The target is 50S ribosomal protein L23, from Eukaryota.

Target sequence: MDAYAIIKKPAVSESSMKKIESENILTFFVDIRANKRQIRQAINKLYNVKCSKVNTVISPLGFKKAFVRMSGENEAMDVANKIGIF

Starting binder sequence: LSKLSKKKREDVKKDFEEIAKDSFKYLKKNGVTRRQAKFVKEELKDELGEIGAEVMLSFVNEVLGTNKKSLKDFSDDEIIEGLNKLIDKYV

A model of the two together, with the target as the first chain:
Amino acid sequence: MDAYAIIKKPAVSESSMKKIESENILTFFVDIRANKRQIRQAINKLYNVKCSKVNTVISPLGFKKAFVRMSGENEAMDVANKIGIF
Amino acid sequence: LSKLSKKKREDVKKDFEEIAKDSFKYLKKNGVTRRQAKFVKEELKDELGEIGAEVMLSFVNEVLGTNKKSLKDFSDDEIIEGLNKLIDKYV
């Protein structure tokens, strides 16, 4: 599955933005069919960063969000700036 | 900046349109209840932001033949009807 088809859009809610600084976590809307491994690989391919952990949740309308914690020396804030979240 | 903001806004709308259509596929499988209607009215804007809520509002207005200005202006039953029509249309 194509990485651009897996990673749809960064989530920019207030809670998602707080997680960037406080938890080193970026949040994305992802394809509902994507598993954690596919999401990890897509993020690595698209943004050249390593992920230490990926968690997913599905909302009542079926929006799948991925909470992607950056590994070690990768800062979620720097990646967010590259993506243009701010 | 208005030119750049306009183009960026349209790209964001297209992304949310695709997300919304995937939501309709999910809803066909999992059903539409008052839980979904309340989420649309009360939480969707906080979840997807203003542009995402506008996209969903546009979809609902289109299938119900209305011109309401906010998702909160619909009853729960109207939202359930709208989501079911959107499922039928796009899925």

All structures and binding effects described here are computed, not measured.

## Candidate 1: F16N+Q36K

Binder F16, in helix 1, has no steady target contact. Binder Q36, in helix 2, rests against target P60 and L61 and hydrogen-bonds to the P60 backbone.

Predicted engagement of the target intensifies, and this candidate becomes the incumbent. Binder N16 grazes target K9, while binder K36 keeps only the packing on P60. Elsewhere, binder L1 reaches target M17 and binder K8 bonds to the backbone of target G84. Such gains may outweigh the losses, but neither edit can be credited alone.

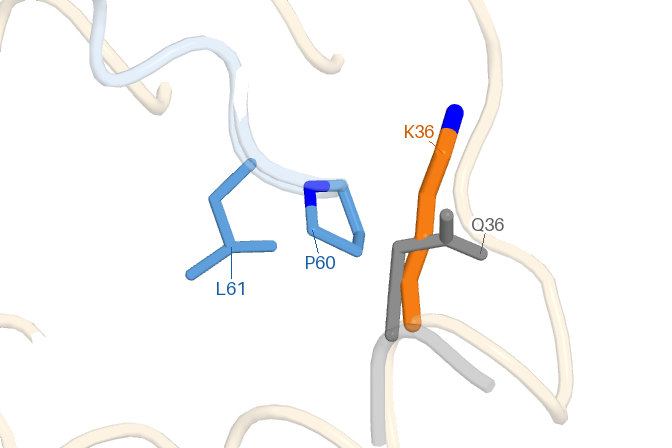
Q36K beside target P60 and L61, with the old side chain gray, the new one orange and target residues blue. Throughout, dashed lines are the polar contacts of just the one model drawn; the description keeps to bonds found in a majority of the models.

## Candidate 2: D15S+S23N

In helix 1, binder D15 lies against target K9, and binder S23 against target L61 and F63.

Predicted binding deteriorates versus the incumbent. Binder S15 hardly reaches K9, and binder N23 keeps L61 but loses F63. Removing a negative charge beside a lysine plausibly costs attraction, and an amide may suit the nonpolar patch poorly.

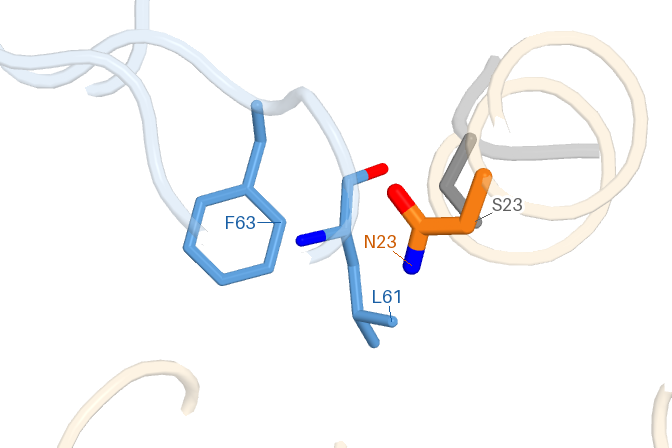
S23N with target L61 and F63.

## Candidate 3: S23A+F24L+E47L

Binder S23 touches target L61 and F63, while binder F24 makes no lasting contact. Binder E47, in helix 2, leans on target F63 and K65 and forms a salt bridge with the latter.

The result is a large loss of predicted affinity. The binder cannot be placed reliably, so its contacts are unknown. Leucine cannot form the salt bridge, which makes E47L a reasonable suspect.

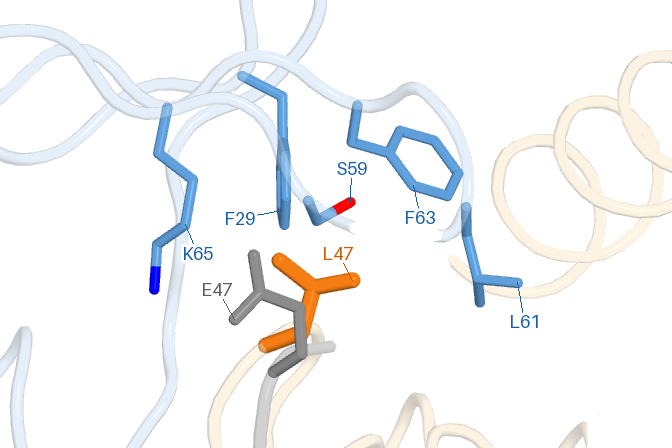
E47L with target F29, S59, L61, F63 and K65.

## Candidate 4: D15Q+S23I

Binder D15, against target K9, becomes a neutral amide. Binder S23, against target L61 and F63, becomes branched and nonpolar.

Relative to the incumbent, modelled binding deteriorates. Both new residues keep those partners, but binder I19 loses target F63, binder D22 its salt bridge to target K8, and binder Y26 its contact with target I32. The larger side chains may disturb how helix 1 sits.

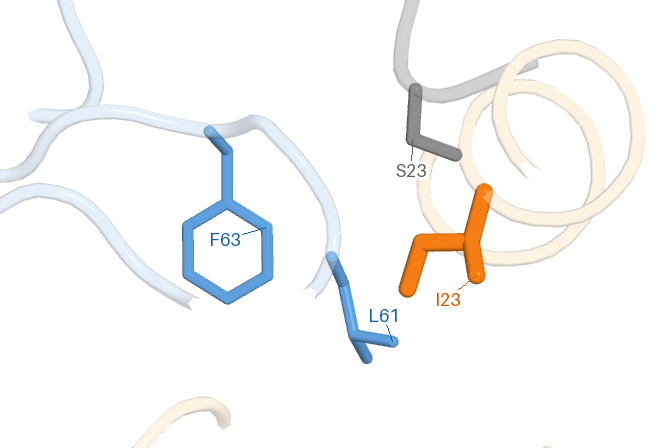
S23I with target L61 and F63.

## Candidate 5: Y26S+R35W

Binder Y26, in helix 1, covers target I32, L61 and G62. Binder R35, in helix 2, has no stable partner on the target in the incumbent.

For this variant, the expected strength of binding shrinks sharply, and no dependable bound arrangement emerges. Serine cannot cover the surface an aromatic ring does, a likely cause, although the new tryptophan may contribute.

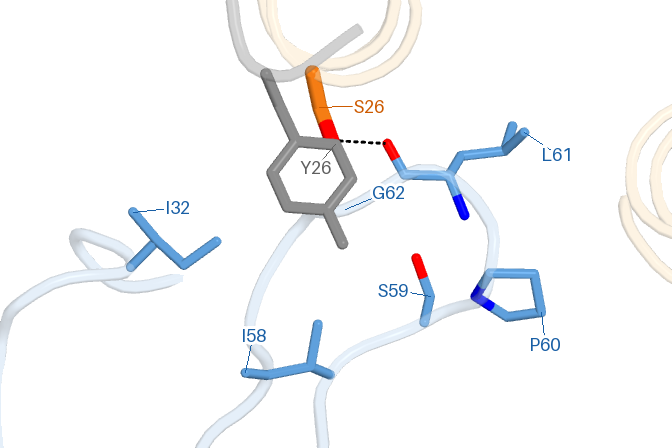
Y26S with nearby target residues including I32, L61 and G62.

## Candidate 6: S23L+L44W+D46Q

Binder S23 meets target L61 and F63. From helix 2, binder L44 also meets F63, and binder D46 brushes target S13.

Predicted engagement wanes greatly, and the binder's position is uncertain. Enlarging two side chains that face the same target ring may overcrowd the interface.

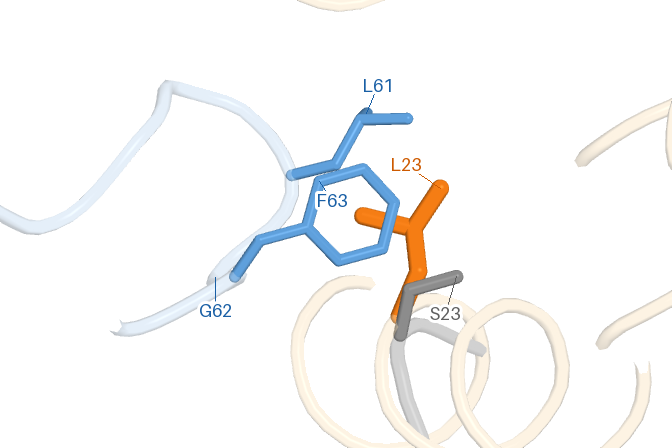
S23L laid onto the incumbent's pose, with target L61, G62 and F63.

## Candidate 7: L4K+D15F+F39K

Binder L4 sits in a loop without steady target contact, and binder D15 adjoins target K9. Binder F39, in helix 2, lies across target S59, P60 and L61.

Computed binding deteriorates severely versus the incumbent, leaving no trustworthy complex to inspect. A charge in place of the ring at 39 probably suits this largely nonpolar surface badly, and losing the acid at 15 may add to the cost.

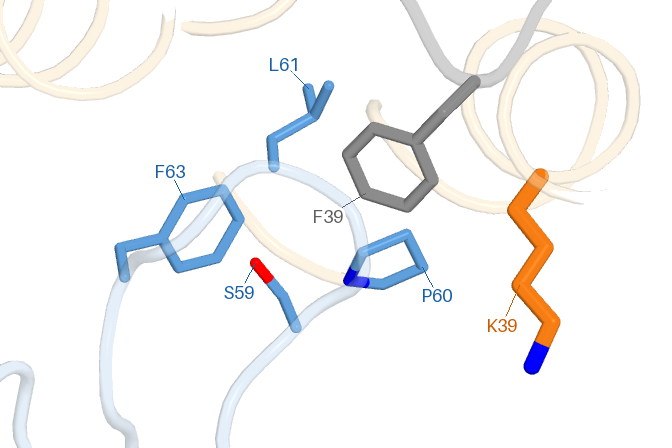
F39K with target S59, P60, L61 and F63.

## Candidate 8: K8I+F39Q

Binder K8, in helix 1, hydrogen-bonds to the backbone of target G84 and touches target F86. Binder F39 spans target S59 to L61.

This variant gives a large predicted affinity loss, with no well-defined placement. Isoleucine's side chain cannot donate a hydrogen bond, and glutamine lacks a broad nonpolar face, so either edit could be responsible.

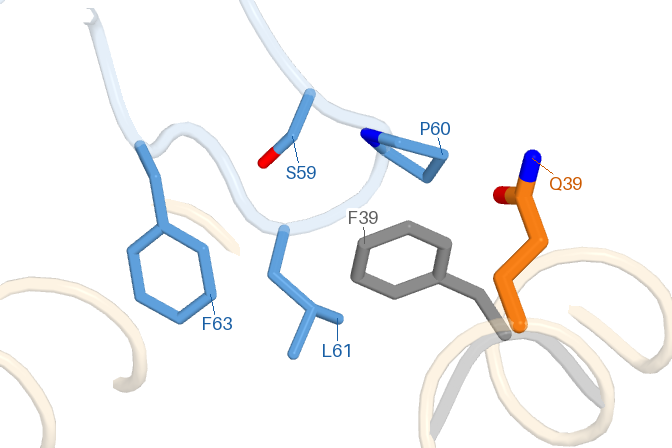
F39Q laid onto the incumbent's pose, with target S59, P60, L61 and F63.

## Candidate 9: L4V+L48P

Binder L4 has no regular target partner. Binder L48, in helix 2, nestles against the rings of target F29 and F63.

Relative to the incumbent, predicted binding deteriorates. The binder shifts, and its P48 touches target V12 instead. Some contacts form, but binder L1, K8 and D15 lose their links to target M17, G84 and K9, respectively. Proline lacks a backbone NH and may distort the helix.

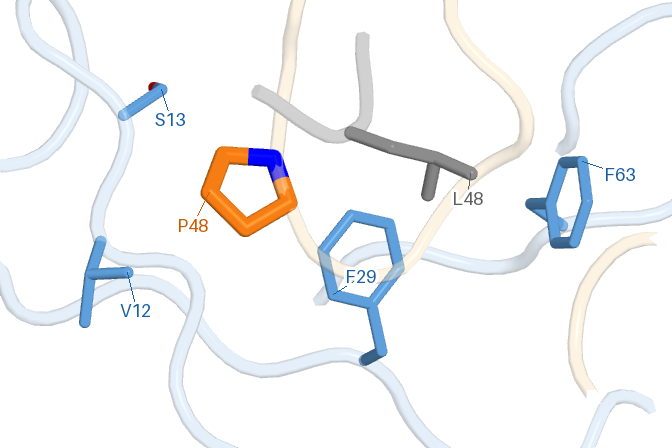
L48P with target V12, S13, F29 and F63.

## Candidate 10: R35K+L48F

Binder R35 makes no steady target contact, while binder L48 sits against target F29 and F63.

For this pair, the modelled strength of binding shrinks. Binder K35 remains unengaged and binder F48 keeps both aromatic partners, but packing is lost between binder E47 and target K65, and between binder L1 and target M17. The rigid ring may fit at its neighbour's expense.

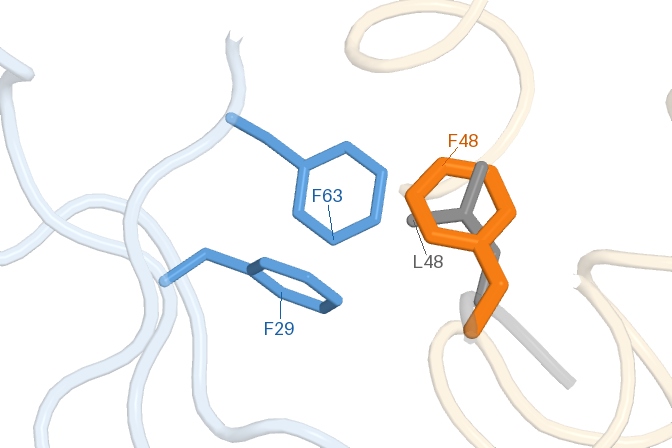
L48F with target F29 and F63.

## Candidate 11: L4A+D11K

Neither binder L4, in the loop, nor binder D11, in helix 1, touches the target consistently.

Predicted engagement intensifies, and both edits join F16N+Q36K in the incumbent. Neither new residue makes a steady contact. Binder S23 trades packing on target L61 for a hydrogen bond to its backbone, binder E47 gains target F29, and binder L1 leaves target M17. The contacts do not readily explain the gain.

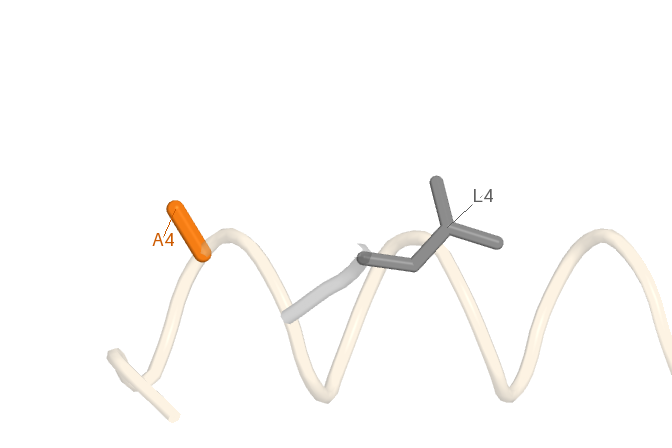
L4A with the old binder laid onto the new pose and no target residue near enough to draw.

## Candidate 12: E47V+L48F

Binder E47 touches target F29 and forms a salt bridge with target K65. Binder L48 meets target F29 and F63, and its backbone hydrogen-bonds to target K9.

Predicted binding deteriorates steeply versus the incumbent. Binder V47 only skims target S13, F29 and K65, while binder F48 retains both rings. The missing salt bridge is a likely cost, though phenylalanine at 48 may share the blame.

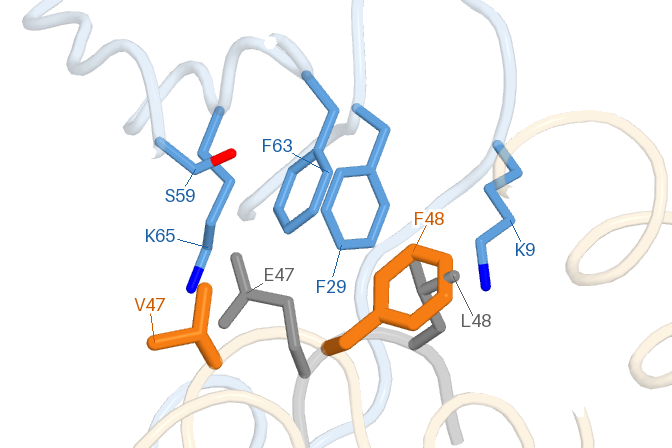
E47V+L48F with target K9, F29, S59, F63 and K65.

## Candidate 13: K3F+L48M

Binder K3, in the loop, has no lasting target contact. Binder L48 contacts target F29, F63 and, through its backbone, K9.

The outcome is a loss of predicted affinity. Binder F3 finds no steady partner, and binder M48 keeps both rings without the bond to K9. Binder F39 loses target F63, and binder E47 loses target F29. Looser packing may be the cause, but it cannot be assigned to one edit.

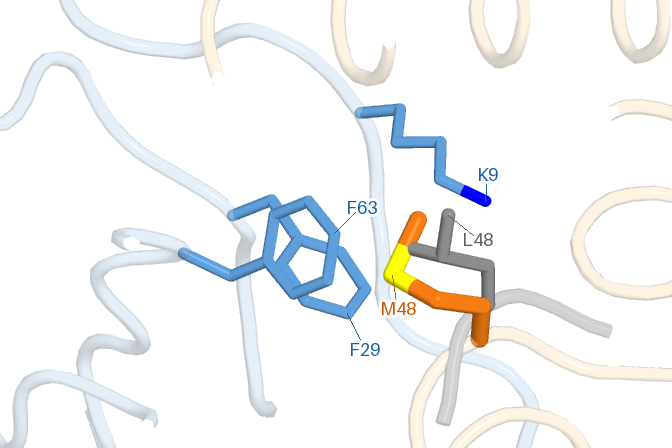
L48M with target K9, F29 and F63.

## Candidate 14: A4L+K36Q+L48M

Binder A4 has no steady target contact, and binder K36 now rests on target P60 and L61. Both return to their starting residues. Binder L48 contacts target K9, F29 and F63.

For this variant, the predicted strength of binding grows greatly, and it becomes the incumbent. Binder Q36 regains its hydrogen bond to the P60 backbone, and binder M48 touches only F63. Binder L4 grazes target V12, M17 and I85, binder L1 gains target V12 and S13, and binder K8 gains target F86.

The restored bond and better-seated N-terminus may both help. Since L48M also appears in a losing candidate and Q36K in a winning one, the benefit is best attributed to the combination.

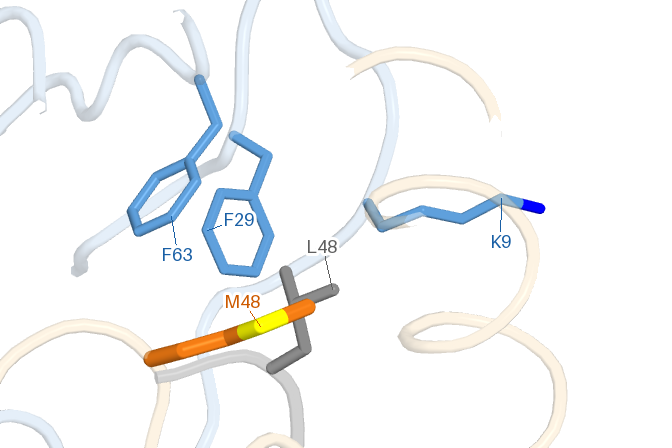
L48M beside target K9, F29 and F63.

## Candidate 15: D15W+M48F

Binder D15 now forms a salt bridge with target K9, and binder M48 leans on target F63.

Predicted engagement wanes sharply. Binder W15 spreads over target K9, P10 and V12, and binder F48 reaches target F29 and F63. However, the salt bridge at 15 is gone, binder D22 loses its bridge to target K8, and binder I19 loses target K8 and F63. The bulky rings probably gain local contact while unseating helix 1.

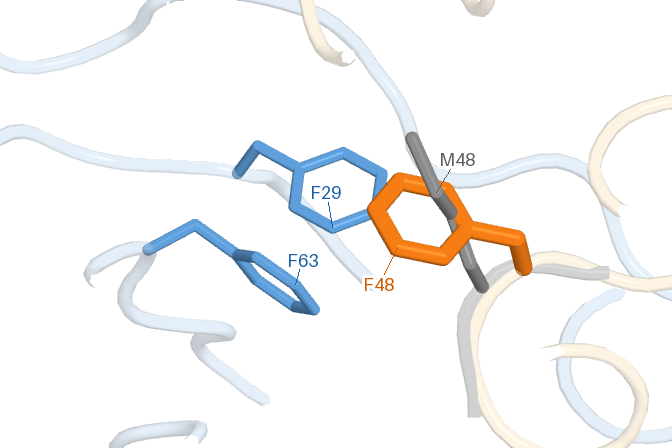
M48F with target F29 and F63.

## Candidate 16: K8A+M48D

Binder K8 lies against target F86 and hydrogen-bonds to its backbone. Binder M48 touches target F63.

Relative to the incumbent, computed binding deteriorates greatly, and the bound position is unresolved. Alanine gives up lysine's reach, and aspartate would put a charge against a nonpolar ring. Either could explain the loss.

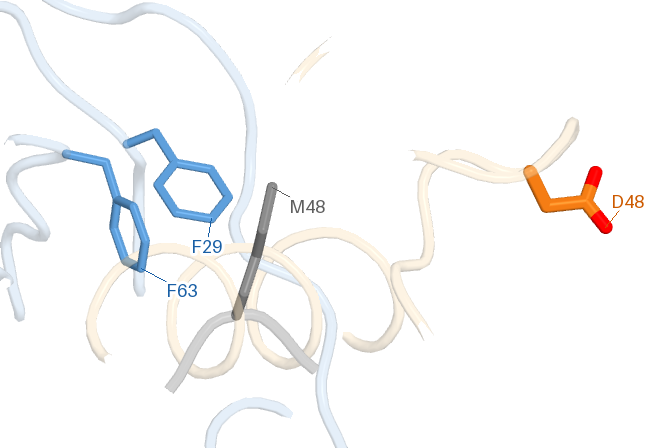
M48D laid onto the incumbent's pose, with target F29 and F63.

## What the predictions favor

Candidate 14 is the best design overall, with a confidently modelled interface and far better predicted binding than the start. Its net edits are D11K+F16N+L48M.

Final sequence: LSKLSKKKREKVKKDNEEIAKDSFKYLKKNGVTRRQAKFVKEELKDEMGEIGAEVMLSFVNEVLGTNKKSLKDFSDDEIIEGLNKLIDKYV

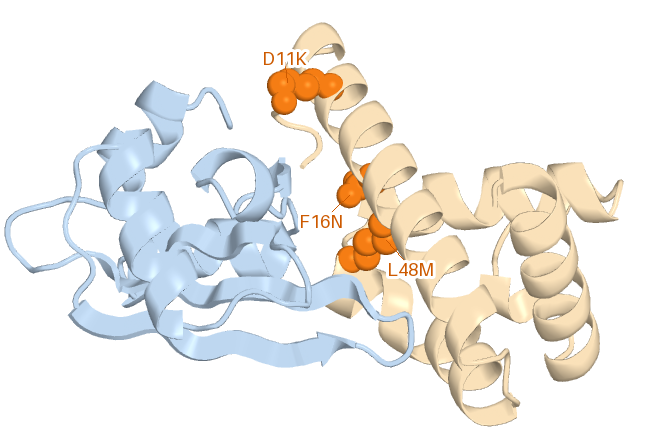
The final complex, with the target pale blue, the binder pale orange and side chains that differ from the start as orange spheres.

The predictions favor nonpolar cover for target F29, P60, L61 and F63. The binder supplies it with aromatic Y26 and F39, aliphatic I19, L27, V40 and L44, and methionine or leucine at 48. A small serine at binder 23 and a glutamine at binder 36 add hydrogen bonds to the backbone of target L61 and P60.

Around this patch, the predictions favor acids facing the target's lysines: binder D15 and E18 with target K9, binder D22 with target K8, and binder E47 with target K65. The long side chain of binder K8 extends the interface to target F86, and binder L1 covers target V12 to E14.

Every candidate combines edits, so rules for single positions remain inferences. With that caution, the predictions argue against removing the binder's acids at 15 and 47, its rings at 26 and 39, or its lysine at 8. They also disfavor replacing serine at 23, crowding 44 with tryptophan, or placing phenylalanine, proline or aspartate at 48.